A nanobody against the helical edge of a stress-response barrel protein

The surface covered by the binder ran along a helical stretch of the target, through a short loop and onto the following strand. It offered small nonpolar side chains among polar and charged ones, including several arginines. The target was a stress-response A/B barrel domain-containing protein from Microbacterium, and the binder was a nanobody of 126 residues. Every structure described here, and every gain, loss or lack of change in binding, was computed rather than measured.

Target sequence: MAIRHIVLFQLAASDPETRAAHAAEAKERLEALVGVVPGLLELTVSRNAAYEGENHDIVLDALFPDLAALEAYQVHPAHVEAARFVGSVRSGRAAIDLEV

Starting nanobody: DVQLVESGGGLVQAGGSLRVSCAASGRISDDATFGWFRQAPGKEREFVAAINWNSGSTYYADSVKGRFTISRDSAKNTVYLQMNSLKPEDTAVYYCAANDNGLPPSLMPEEVIDYWGQGTQVTVSS

Folding the sequences together gives this model.
Amino acid sequence: MAIRHIVLFQLAASDPETRAAHAAEAKERLEALVGVVPGLLELTVSRNAAYEGENHDIVLDALFPDLAALEAYQVHPAHVEAARFVGSVRSGRAAIDLEV
Amino acid sequence: DVQLVESGGGLVQAGGSLRVSCAASGRISDDATFGWFRQAPGKEREFVAAINWNSGSTYYADSVKGRFTISRDSAKNTVYLQMNSLKPEDTAVYYCAANDNGLPPSLMPEEVIDYWGQGTQVTVSS
């Protein structure tokens, strides 16, 4: 069963310009994993458009052919490096995984 | 920055019990996963147990299931490992570990660990 992996992040910076720069770098690093991580079919990072301060700031939306591919992605060295960058700039995280 | 400090190790007779603690300081997100690893003399470090801070869900290595219990105390920012029915083969340095990127307890290989403690020695005599 294919898995859609959705992760919401709150960014830690209070300055809007810094927060936008961190969102852009997170997008660049995470989207670059497509073609590098085997089994990662799609990955997009998008910016929140409404209710700033209440909603999360960015969303990661990724597609995998099965749960095993998602688990391999989670531990892949390229993903670990990108995740550490995101961890350094985020203040919150929520996730859901859907069968599709 | 996060620091993990283990305590509670010591010498115990086979069949006995021991509780080790891991105090966390610094900023860790609510969805962090904490775990215990151990390293016996001459062996590679191995996974023992993990707990997700927010959900409280747990995962155990087969070798310790039913004997060890991992738990947390949010008021003290502390993770515990209660070790019962101890065997000589449980002798090892026990390390506290944390992943601050939201991984489930069942997916905690060493490569994803962000923070390590210094370790506490547990020795089980026959």
């Amino acid at each position: 069963m294919a898995i859609r992996h959705i992760v919401l992040f709150q960014l830690a910076a209070s300055d809007p310009e810094t927060r936008a720069a961190h969102a852009a770098e997170a997008k660049e690093r995470l989207e670059a994993l497509v073609g590098v991580v085997p089994g990662l079919l799609e990955l997009t990072v998008s910016r929140n458009a409404a209710y700033e301060g209440e909603n999360h700031d960015i969303v990661l939306d990724a597609l995998f052919p099965d749960l095993a591919a998602l688990e391999a992605y989670q531990v892949h060295p390229a993903h670990v490096e990108a995740a550490r960058f995101v961890g350094s700039v985020r203040s919150g995280r929520a996730a859901i995984d859907l069968e599709v | 920055d996060v620091q993990l400090v283990e305590s509670g190790g010591g010498l115990v007779q086979a069949g006995g019990s021991l509780r080790v603690s891991c105090a966390a300081s610094g900023r860790i997100s609510d969805d962090a996963t904490f775990g215990w690893f151990r390293q016996a003399p001459g062996k590679e470090r191995e996974f023992v147990a993990a707990i997700n801070w927010n959900s409280g869900s747990t995962y155990y290595a087969d070798s310790v299931k039913g004997r060890f219990t991992i738990s947390r105390d949010s008021a003290k920012n502390t993770v515990y490992l209660q070790m019962n029915s101890l065997k000589p083969e449980d002798t090892a340095v026990y390390y506290c570990a944390a992943n601050d990127n939201g991984l489930p307890p069942s997916l905690m290989p060493e490569e994803v660990i962000d923070y390590w403690g210094q370790g506490t020695q547990v020795t089980v005599s026959s």

Residues were numbered sequentially along each chain, without an antibody numbering scheme. The starting nanobody used two of its binding loops, CDR1 and CDR3. In CDR1, Asp31 formed salt bridges with target Arg90 and Arg93. In CDR3, Asp100 made a backbone hydrogen bond to target Arg90, and Asn101 rested against target Ala83. Binder Leu103, Leu107, Pro109 and Val112 together covered target Glu71, Gln74 and Val75, while the backbone of Ile113 and the carboxylate of Asp114 held target Arg84.

Carrying S29F in CDR1, the nanobody was predicted to bind better than the starting design. The serine had only grazed target Arg90, whereas phenylalanine lay against both Arg90 and Ser91. An aromatic ring offers a broad face to the long side chain of arginine, which probably explained the gain. This variant became the current lead.

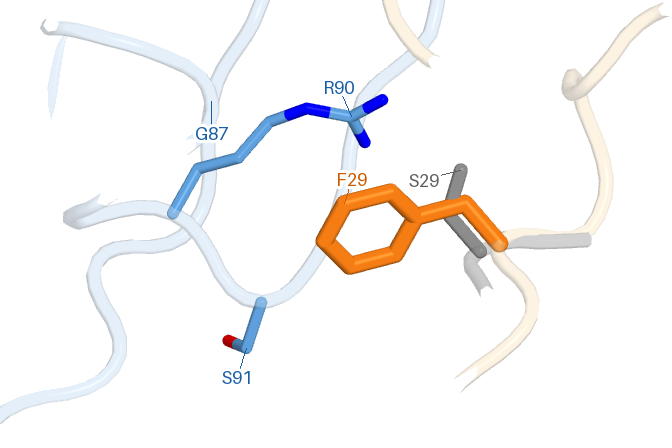
S29F beside target Gly87, Arg90 and Ser91, with the old side chain in gray, the new one in orange and target residues in blue. Each close-up shows one of several predicted models, with close polar atoms joined by dashes; the discussion ignores those that don't recur across predictions.

R27D in CDR1, together with I113L in CDR3, was predicted to disfavor complex formation strongly. Binder Arg27 had hydrogen-bonded to the backbone of target Arg90, and the backbone of Ile113 to target Arg84. Neither new residue could be placed reliably, so the model gave no structural explanation, and the loss could not be assigned to either substitution. Both were discarded.

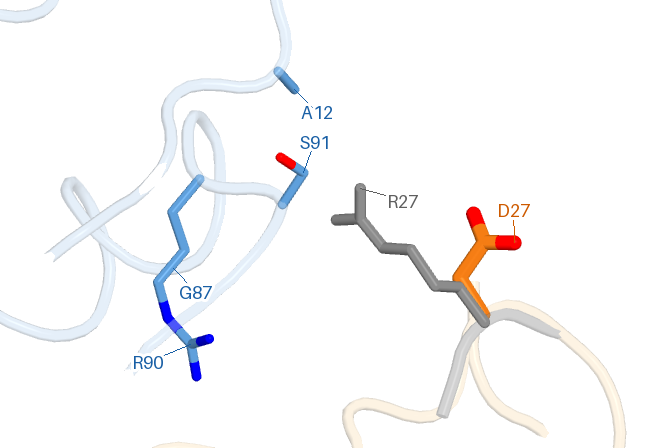
R27D with target Ala12, Gly87, Arg90 and Ser91.

The S106H variant's modelled grip on the target was tighter than that of the current lead. Serine at this CDR3 position had made no lasting contact, but histidine reached target Glu71, lying against it and forming a hydrogen bond. A larger side chain able to donate to a carboxylate seemed well suited here. The current lead now carried S29F and S106H.

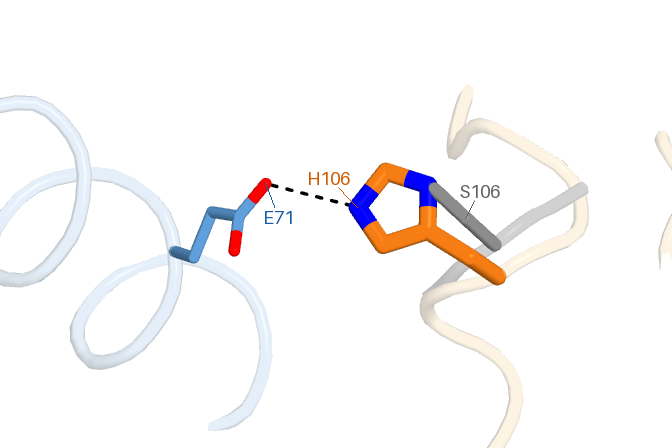
S106H with target Glu71.

The L107M variant showed poorer predicted binding. In CDR3, Leu107 had spanned target Glu71, Gln74 and Val75, whereas methionine kept only Glu71. Both side chains are nonpolar, so the branched shape of leucine probably mattered in covering the helix. Leucine stayed.

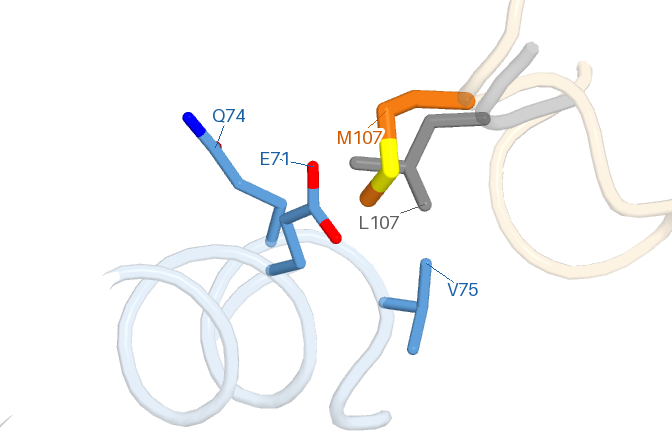
L107M with target Glu71, Gln74 and Val75.

With N101R and D114E, both in CDR3, computed binding was impaired relative to the current lead. Arg101 kept the contact with target Ala83 and added hydrogen bonds to target Gln74, His79 and Arg93. However, Glu114 lost the salt bridge to target Arg84, and binder Asp31 lost its bridge to Arg93. The broken charge pairs may have outweighed the new bonds, although neither substitution was tested alone. The pair was dropped.

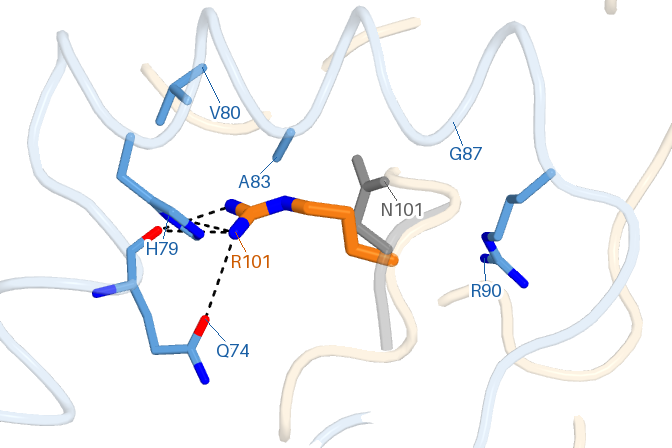
N101R with target Gln74, His79, Val80, Ala83, Gly87 and Arg90.

L103S was expected to disfavor complex formation by a wide margin. This CDR3 leucine had rested on target Gln74, which serine scarcely reached. Although glutamine ends in a polar amide, its methylene groups can support a nonpolar neighbor, and the loss of that packing was the likely cause. Leu103 was retained.

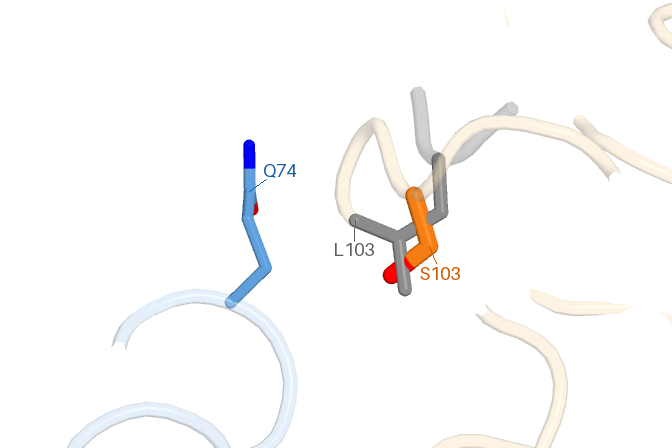
L103S with target Gln74.

The L107H variant's predicted grip was far looser than that of the current lead. The contacts of leucine with target Glu71, Gln74 and Val75 dwindled to a glancing touch on Val75. A flat, polar ring apparently fitted this patch even less well than methionine had, and the substitution was rejected.

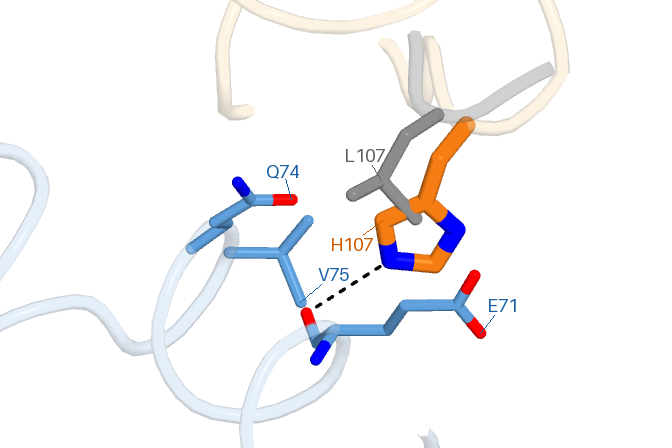
L107H with target Glu71, Gln74 and Val75.

The I113N variant showed poorer computed binding. The backbone hydrogen bond from this position to target Arg84 disappeared, and binder Asn101 lost its contact with target Ala83. Since the bond had come from the main chain, the isoleucine side chain may have acted indirectly, by maintaining the shape of CDR3. Isoleucine was kept.

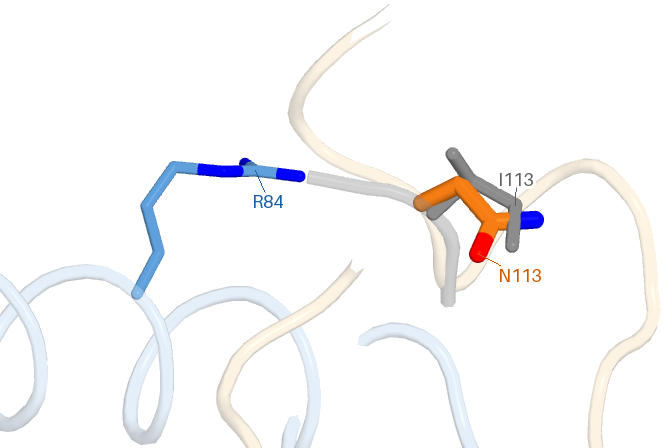
I113N with target Arg84.

Carrying F29I, the nanobody was predicted to bind less well than the current lead. Isoleucine found no stable contact where the ring had covered target Arg90 and Ser91. Elsewhere, binder Asn101 exchanged its packing on target Ala83 for a backbone hydrogen bond to Arg93. Nonpolar character alone seemed insufficient at position 29, and phenylalanine remained.

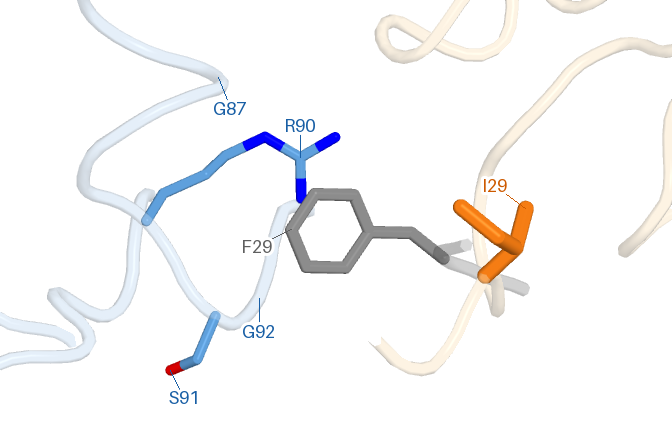
F29I with target Gly87, Arg90, Ser91 and Gly92.

I113M disfavored complex formation in the model and was set aside. Methionine preserved the backbone hydrogen bond to target Arg84, so the contacts did not explain the decline.

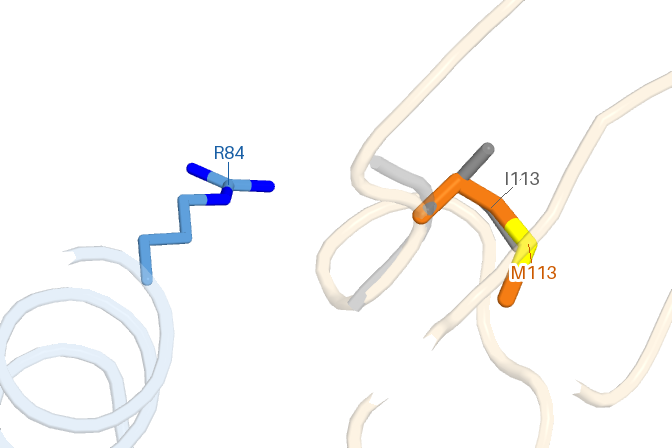
I113M with target Arg84.

With I113L alone, the modelled grip was looser than before. Leucine differs from isoleucine only in where it branches, yet the backbone bond to target Arg84 was lost, suggesting that branching near the main chain helped to position the loop. The decline was smaller than with R27D also present, although the current lead had since acquired His106 and the comparison was inexact. Ile113 stayed.

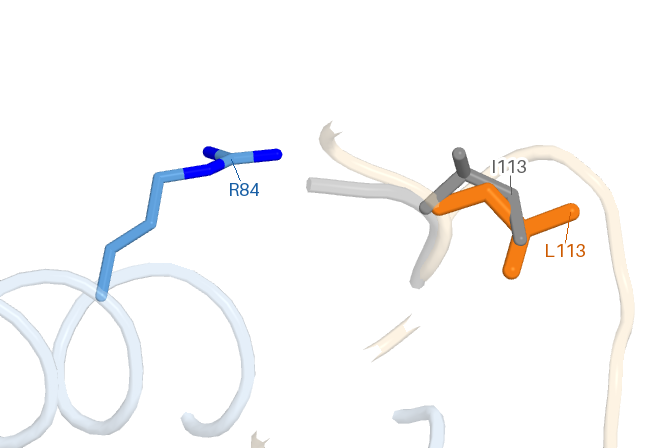
I113L with target Arg84.

The variant combining R27E and F29Y in CDR1 showed poorer predicted binding. In the current lead, Arg27 brushed target Ala12, Arg90 and Ser91, and glutamate gave up these light contacts. Tyr29 preserved the ring packing and added a hydrogen bond to the backbone of target Arg90. The charge reversal was a plausible cause, but its effect could not be separated from that of tyrosine. Neither was adopted.

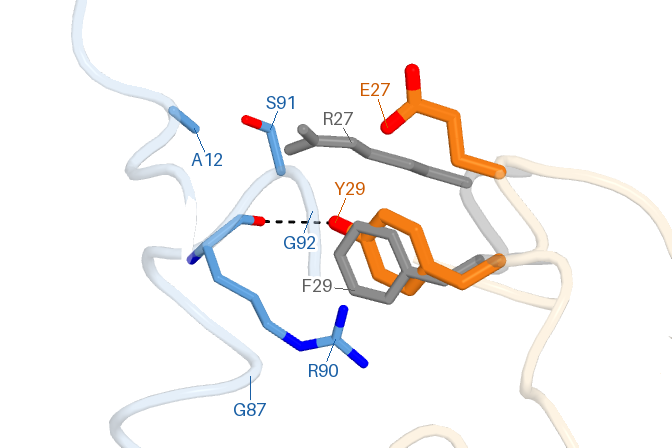
F29Y and R27E with target Ala12, Gly87, Arg90, Ser91 and Gly92.

Carrying F29Y and H106R, the nanobody had weaker computed binding than the current lead. Tyr29 again lay against target Arg90 and Ser91, now bonding to the backbones of Gly87 and Arg90. Arg106 replaced the hydrogen bond and packing of histidine with a salt bridge to target Glu71, while neighboring Leu107 lost contact with target Gln74. Reduced packing may have cost more than the polar contacts returned, but tyrosine, never tested alone, could also have contributed. The current lead stood.

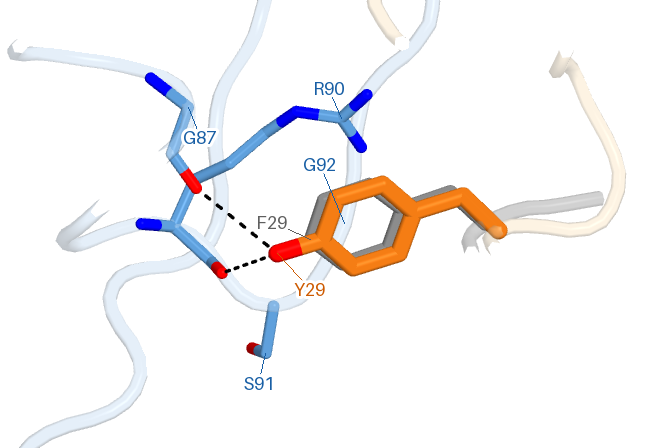
F29Y with target Gly87, Arg90, Ser91 and Gly92.

D100E was predicted to leave complex formation essentially unaffected. This CDR3 residue bonded to target Arg90 through its backbone both before and after, which probably explained why a longer acidic side chain made little difference. The substitution was not carried forward.

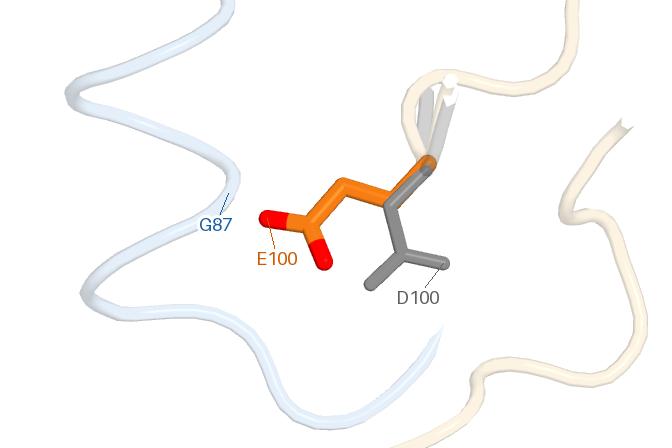
D100E with target Gly87.

The F29L variant's computed grip was looser than that of the current lead. Like isoleucine, leucine failed to maintain contact with target Arg90 and Ser91. The salt bridge to Arg90 passed from binder Asp31 to Asp100, and binder Asn101 again traded target Ala83 for a backbone bond to Arg93. Both aliphatic replacements thus pointed to the value of a flat ring, and Phe29 was retained.

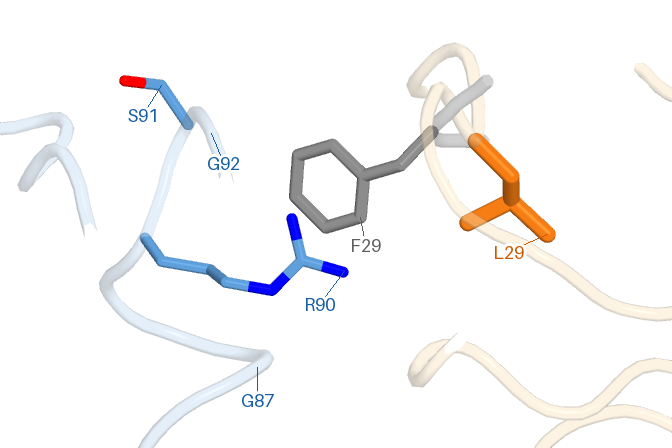
F29L with target Gly87, Arg90, Ser91 and Gly92.

The I113W variant showed much poorer predicted binding and was discarded. Where isoleucine had supplied a backbone bond to target Arg84, tryptophan could not be placed with any certainty. Its bulk may have disturbed CDR3, but no dependable structure was available to confirm this.

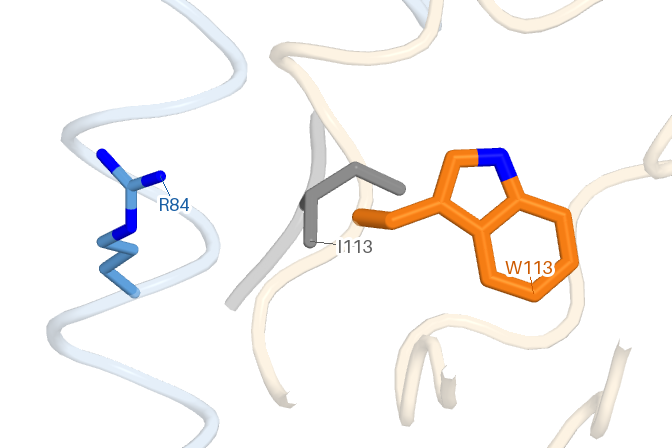
I113W with target Arg84.

With D100N and E111G in CDR3, predicted binding improved over the current lead. Asn100 kept the backbone hydrogen bond to target Arg90, and Gly111, like the glutamate before it, only skimmed target Val80 and Arg84. The contacts therefore did not account for the gain. Removal of two negative charges or the backbone freedom of glycine might have helped the loop settle, but neither substitution could be credited alone. Both were kept.

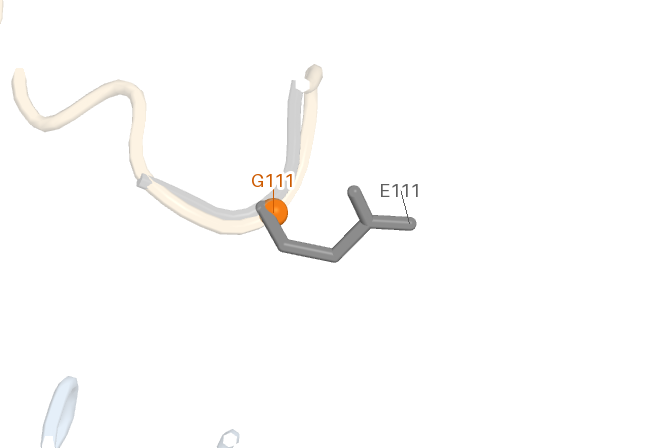
E111G, with no target residue close enough to be drawn.

The best design overall carried S29F, D100N, S106H and E111G. It was predicted to bind far better than the starting nanobody, and its interface was modelled with confidence.

Final nanobody: DVQLVESGGGLVQAGGSLRVSCAASGRIFDDATFGWFRQAPGKEREFVAAINWNSGSTYYADSVKGRFTISRDSAKNTVYLQMNSLKPEDTAVYYCAANNNGLPPHLMPEGVIDYWGQGTQVTVSS

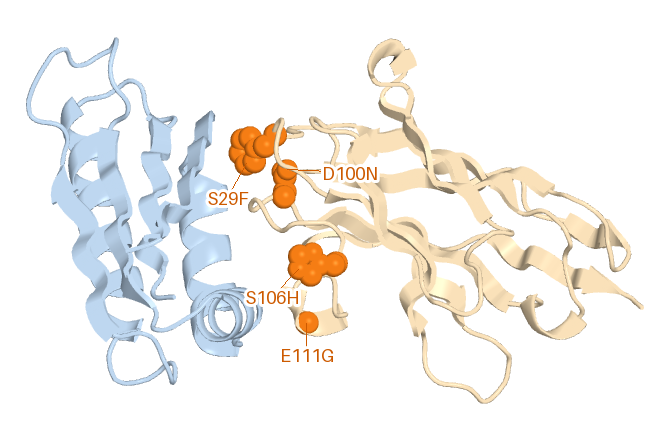
The whole final complex, with the target in pale blue, the binder in pale orange and side chains that differ from the start as orange spheres.

Taken together, the predictions favored a binder that combined closely fitted packing with charge pairing at the target's arginines. At target Arg90 and Ser91, they favored phenylalanine at binder position 29 over small or aliphatic residues. Along the helix bearing target Glu71, Gln74 and Val75, they favored a hydrogen-bonding histidine at binder position 106 and leucines at 103 and 107, accompanied by Pro109 and Val112, which were never varied. The best design also kept binder Asp31 paired with target Arg90 and Arg93, Asp114 paired with target Arg84, and Asn101 against target Ala83.

Of the binder positions that bonded through their backbone, 100 accepted aspartate, glutamate or, alongside Gly111, asparagine, whereas 113 favored isoleucine over every replacement tried. The predictions weighed most heavily against polar residues in place of the two leucines and against tryptophan at 113. They also gave no support to variants that gained hydrogen bonds while giving up existing salt bridges or packing.